# Tuning a nanobody against an antibiotic biosynthesis monooxygenase

The target is an antibiotic biosynthesis monooxygenase from a Syntrophomonadaceae bacterium.

Target sequence: MITVISELSLKPGKLSVFIEGWAEIVEEYRKEPACHAYNVFVDKNNENVCFMIGKWDDEQAYQNHLESPAYKRAYTYSIGWLTREPETVICRKVI

Starting nanobody, numbered sequentially along the chain: QVQLVESGGGLVQSGDSLRLSCTASGRISRFDEMGWYRQAPGKRRELVADIDSEGDTYYADSVKGRFTISRDNTKDTVYLQMNSLKPEDTAVYYCNALTEKTREAYWGKGTQVTVSS

Every structure and outcome here is a computed prediction about the interface, and none is a laboratory measurement.

## The CDR3 loop

The first variant, R103N, is a poorer predicted binder than the starting design. In the binder's CDR3, Arg103 forms a salt bridge with target Glu24, hydrogen-bonds to the backbone of target Gly21, and lies against that glycine and target Tyr77. Asparagine keeps only the Tyr77 contact, probably because it lacks the reach and the charge for the rest. Binder Arg44 also loses its hold on target Glu85. The starting design remains the current lead.

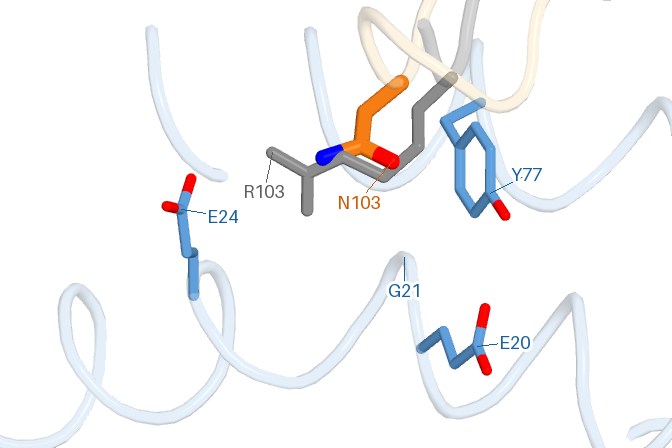
R103N beside target Glu20, Gly21, Glu24 and Tyr77, with the old side chain gray, the new one orange and target residues blue. These views use one predicted model apiece and draw its polar contacts as dashes; some don't hold up in repeat predictions, and the text doesn't count them.

Pairing E100D with E104I is predicted to diminish binding. Binder Glu100 rests against target Val17 and Trp81, while binder Glu104 only grazes target Tyr77. With both mutations, the nanobody can no longer be placed reliably on the target. Shortening residue 100 may remove useful contact, but neither mutation can be blamed alone, and both are dropped.

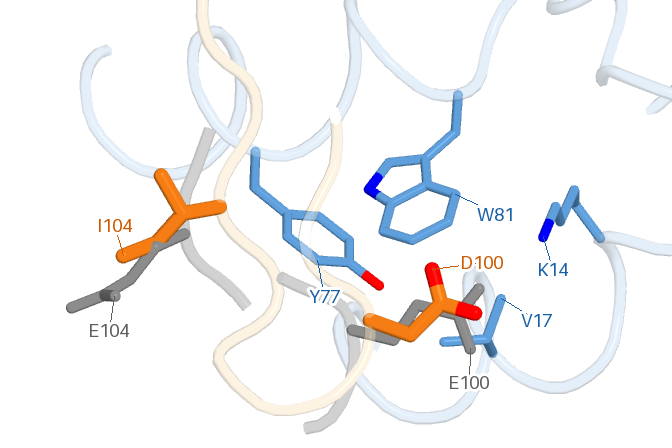
E100D and E104I, with target Lys14, Val17, Tyr77 and Trp81.

## Around target Lys11

E33K in CDR1, together with A105V in CDR3, gives a better predicted binder. This is surprising, since binder Glu33 has salt bridges with target Lys11 and Lys14. Its replacement puts a positive charge near Lys11, although it also hydrogen-bonds to the backbone of target Gly80. Where binder Ala105 touches target Tyr77, the larger valine sits against target Tyr75 and Thr76.

The whole pose shifts as well. Binder Arg44 and Arg45 gain salt bridges with target Glu7 and Glu85 respectively, and binder Tyr58 meets target Lys11. Binder Tyr37 gives up hydrogen bonds to that lysine and to the target backbone at Gly80 and Leu82. The benefit may come from this rearrangement as a whole, so neither mutation gets sole credit. Both enter the current lead.

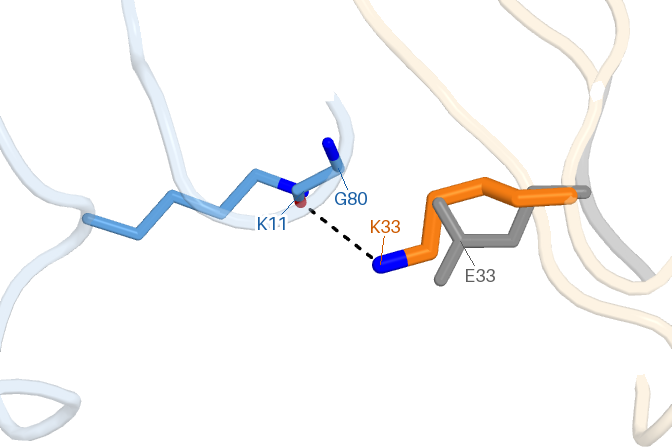
E33K near target Lys11 and Gly80, with the old binder laid onto the new pose.

D50G, in CDR2, is predicted to be very harmful. Binder Asp50 forms a salt bridge with target Lys11, and the glycine variant has no dependable modelled pose. With the acid at binder position 33 already gone, Asp50 is plausibly the main counter-charge for that lysine, a role glycine cannot fill. The aspartate stays.

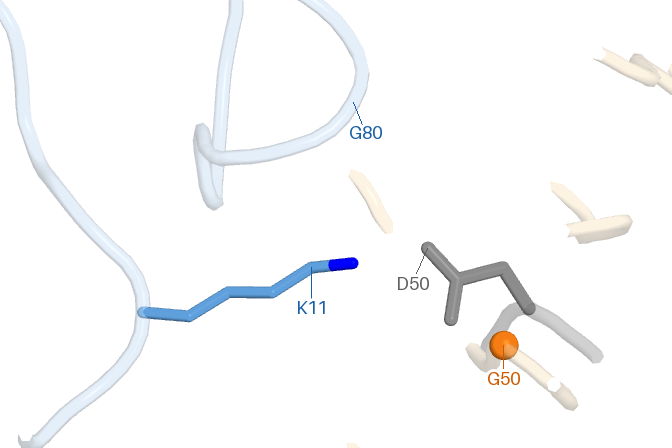
D50G, with target Lys11 and Gly80.

## CDR3 along the target helix

R103D is predicted to boost binding. In the shifted pose, binder Arg103 lies against target Arg73, bringing positive charges together. Aspartate keeps that contact and the hydrogen bond from its own backbone to target Thr76, and binder Leu98 now settles against Thr76 too. Relief of charge repulsion is the likely explanation.

The earlier R103N removes the same arginine in a pose where it pairs with a target glutamate, which would explain the opposite result. After a pose moves, a residue's neighbors need a fresh look. Asp103 joins the current lead.

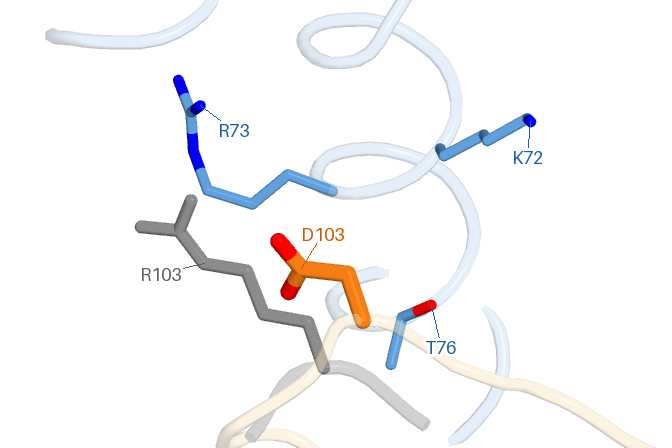
R103D, with target Lys72, Arg73 and Thr76.

With E104N, predicted binding is essentially unchanged. Binder Glu104 only brushes target Thr76, whereas asparagine hydrogen-bonds to it through the binder's backbone. Such a bond needs no particular side chain, and here it brings no clear advantage. The current lead keeps its glutamate.

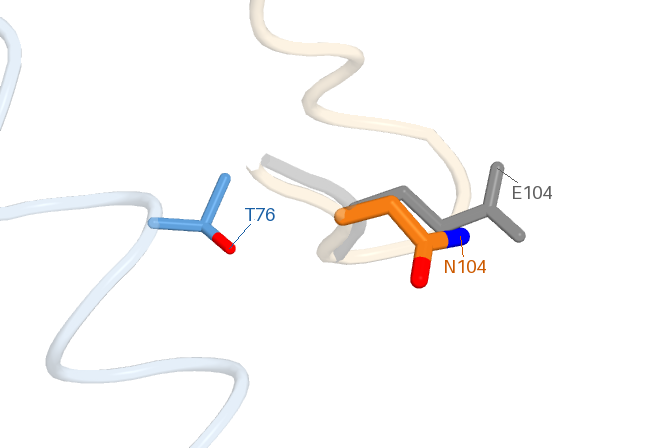
E104N next to target Thr76.

## The CDR2 and CDR3 contact surfaces

The variant carrying Y58F and L98Y is a poorer predicted binder. At binder position 58, phenylalanine preserves the tyrosine's contacts with target Lys11, Pro12 and Thr83. At position 98, tyrosine trades leucine's contact with target Thr76 for Ile79 and Gly80.

Binder Glu100 moves against Thr76, but the hydrogen bonds from binder Lys33 to target Gly80 and from the binder's Asp103 backbone to Thr76 disappear. A bulky ring at 98 may disturb its neighbors, although the missing hydroxyl at 58 could also matter. Neither mutation is kept.

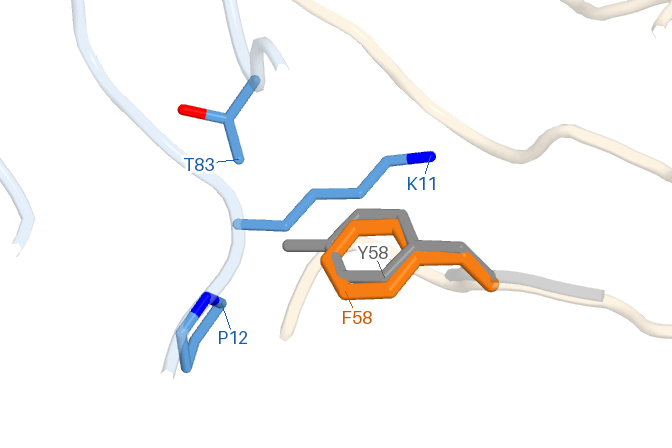
Y58F, with target Lys11, Pro12 and Thr83.

On its own, L98V is predicted to diminish binding. Binder Leu98 sits against target Thr76, while valine only skims Thr76 and Ile79. Valine is still hydrophobic, but it is shorter and branches closer to the backbone, so it probably cannot reach the helix as well. Leucine is retained.

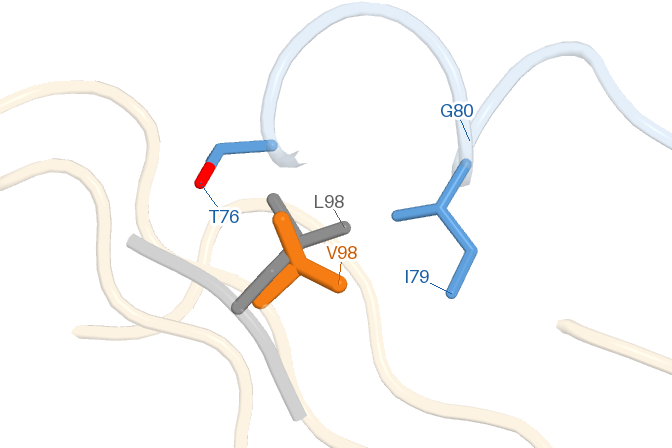
L98V, with target Thr76, Ile79 and Gly80.

Combining D50E with L98A yields a far poorer predicted binder. In the current lead, Asp50 pairs with target Lys11 and Leu98 contacts target Thr76, but the variant's placement is too uncertain to assign contacts. Glutamate preserves the charge yet may hold it in the wrong place, and alanine removes most of the leucine side chain. Either or both could be responsible, and the pair is discarded.

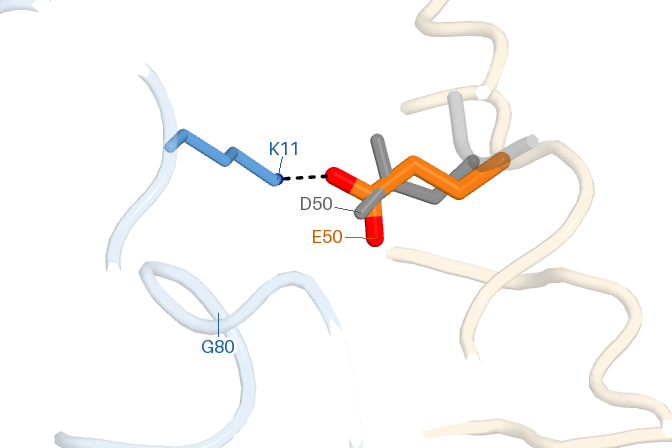
D50E, with target Lys11 and Gly80.

Y58S plus E100N is predicted to be harmful. The ring of binder Tyr58 covers target Lys11, Pro12 and Thr83, whereas serine scarcely reaches Lys11. Binder position 100 stays peripheral, with glutamate grazing target Thr76 and asparagine grazing Thr76 and Tyr77. Losing the ring is the more obvious suspect, though this variant does not isolate it. The current lead stands.

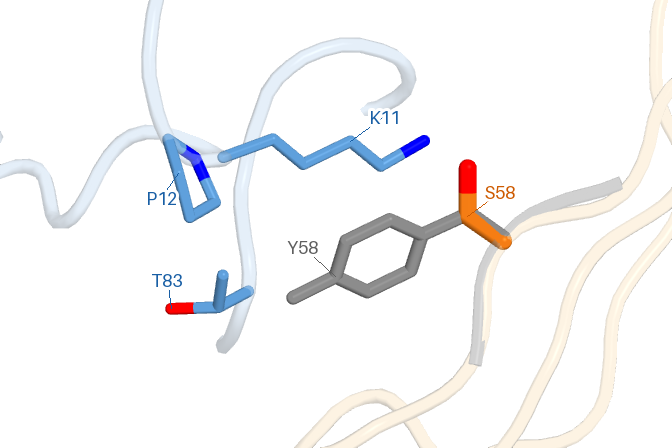
Y58S, with target Lys11, Pro12 and Thr83.

## CDR3 near target Thr76

E100R is predicted to be harmless, with no real gain. In place of glutamate's glancing contact with target Thr76, arginine hydrogen-bonds to the backbone of target Tyr77. Since reversing the charge makes so little difference, charge is probably not what matters at binder position 100 in this pose. The mutation is not carried forward.

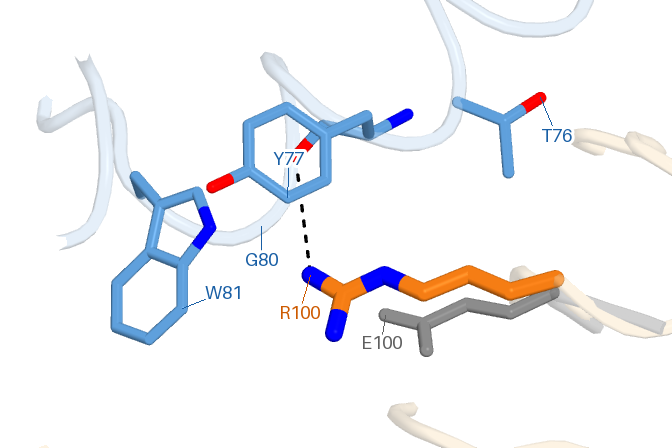
E100R, with target Thr76, Tyr77, Gly80 and Trp81.

Together, T99D and E100L are predicted to be helpful. Binder residue 99 makes only marginal contact with target Thr76 as either threonine or aspartate, but Leu100 fits against Thr76 where glutamate hardly reaches it. Binder Leu98 moves from Thr76 to target Ile79, a natural hydrophobic partner. Better nonpolar coverage of the helix is a reasonable explanation, although Asp99 might contribute by shaping the loop. Both mutations pass into the current lead.

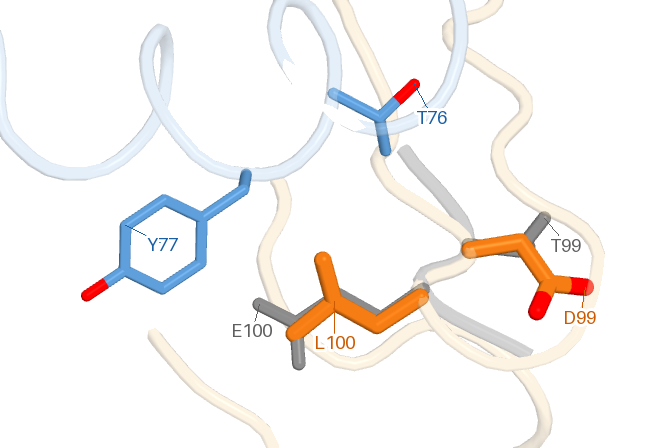
E100L and T99D, with target Thr76 and Tyr77.

E104A leaves predicted binding about where it is. As with asparagine, glutamate's faint contact with target Thr76 gives way to a hydrogen bond from the binder's backbone. An acid, an amide and a methyl group all fare similarly, suggesting that this side chain contributes little. Binder Glu104 stays.

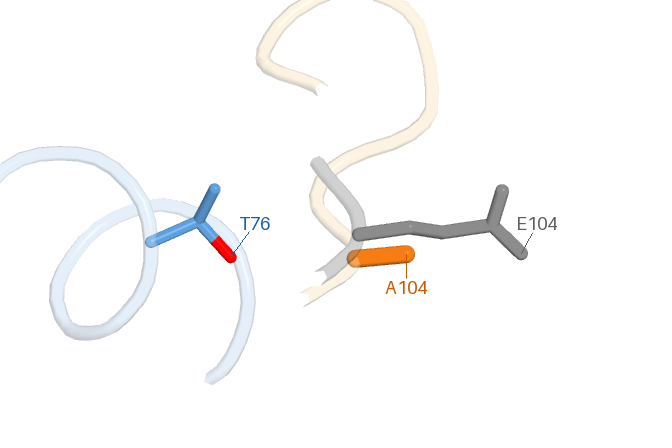
E104A next to target Thr76.

## The Lys11 loop and the Thr76 helix of the target

D50T with D99Y is predicted to diminish binding sharply. Beforehand, binder Asp50 has its salt bridge with target Lys11, and binder Asp99 is just within reach of target Thr76. Afterward, no trustworthy binding pose emerges. A large tyrosine at 99 could be disruptive, but every variant that replaces Asp50 fares this way, including D50G alone, which points toward the loss of the aspartate. Both mutations are left behind.

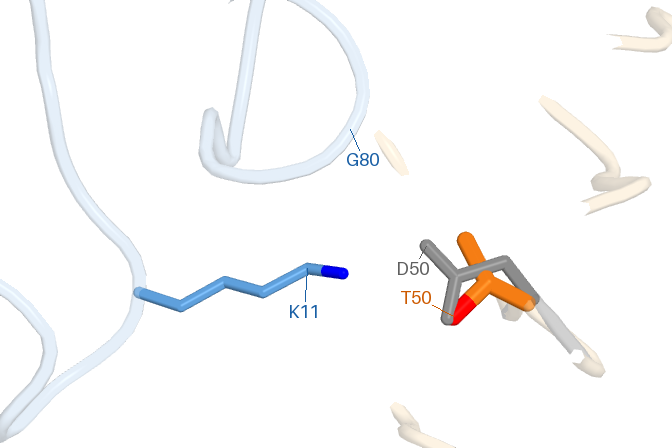
D50T near target Lys11 and Gly80, with the variant laid onto the earlier design's pose.

Introducing L98I and D103G makes a poorer predicted binder. Isoleucine contacts target Ile79 as leucine does. Glycine retains the backbone hydrogen bond to target Thr76 but loses aspartate's contact with target Arg73. That loss, a more flexible loop or the altered branching at 98 could each play a part. The current lead is unchanged.

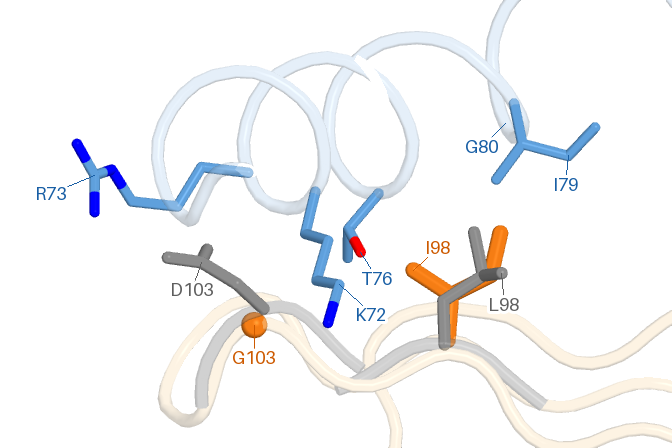
L98I and D103G, with target Lys72, Arg73, Thr76, Ile79 and Gly80.

The pair L100S and V105W is predicted to be harmful. Tryptophan keeps valine's contacts with target Tyr75 and Thr76, extends to Ile79 and Gly80, and hydrogen-bonds to the Thr76 backbone. Binder Trp107 also gains a hydrogen bond to target Tyr75.

However, binder Ser100 has no consistent contact to replace leucine's with Thr76. Binder Leu98 also leaves target Ile79, and binder Asp103 leaves target Arg73. The losses along CDR3 seem to outweigh the tryptophan's added contacts, though the two mutations cannot be separated. Neither is adopted.

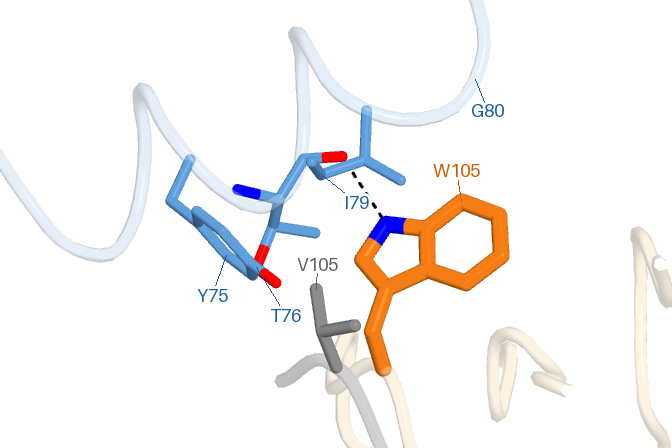
V105W, with target Tyr75, Thr76, Ile79 and Gly80.

## The interface as a whole

The best design carries E33K, T99D, E100L, R103D and A105V. It is a far better predicted binder than the starting nanobody, and its interface is modelled with confidence.

Final sequence: QVQLVESGGGLVQSGDSLRLSCTASGRISRFDKMGWYRQAPGKRRELVADIDSEGDTYYADSVKGRFTISRDNTKDTVYLQMNSLKPEDTAVYYCNALDLKTDEVYWGKGTQVTVSS

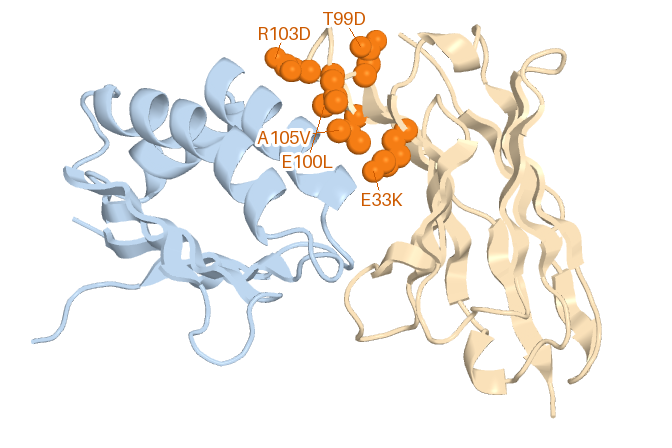
The final complex, with the target pale blue, the binder pale orange and the side chains that differ from the start as orange spheres.

Along the target's loops, the predictions favor an aspartate at binder position 50 to pair with target Lys11, and probably an aromatic ring at 58 over target Lys11, Pro12 and Thr83. Binder Lys33 reaches the target's Gly80 backbone, but its benefit is seen only alongside Val105. The unmutated framework also carries part of the interface. Its Arg44 and Arg45 form salt bridges with target Glu87 and Glu85, its Arg45 and Leu47 pair backbone to backbone with target Glu85 and Thr83, and its Trp107 rests on target Ile79.

Along the target helix, the predictions favor medium-sized nonpolar side chains: binder Leu98 on Ile79, Leu100 on Thr76, and Val105 on Tyr75 and Thr76. Facing target Arg73, they prefer aspartate to arginine at binder position 103, while position 104 accepts glutamate, asparagine or alanine.

Above all, the predictions argue against replacing binder Asp50. They also disfavor shortening Leu98 and, on the weaker evidence of paired mutations, putting large rings at 98 or 105 or very small residues at 58, 100 or 103.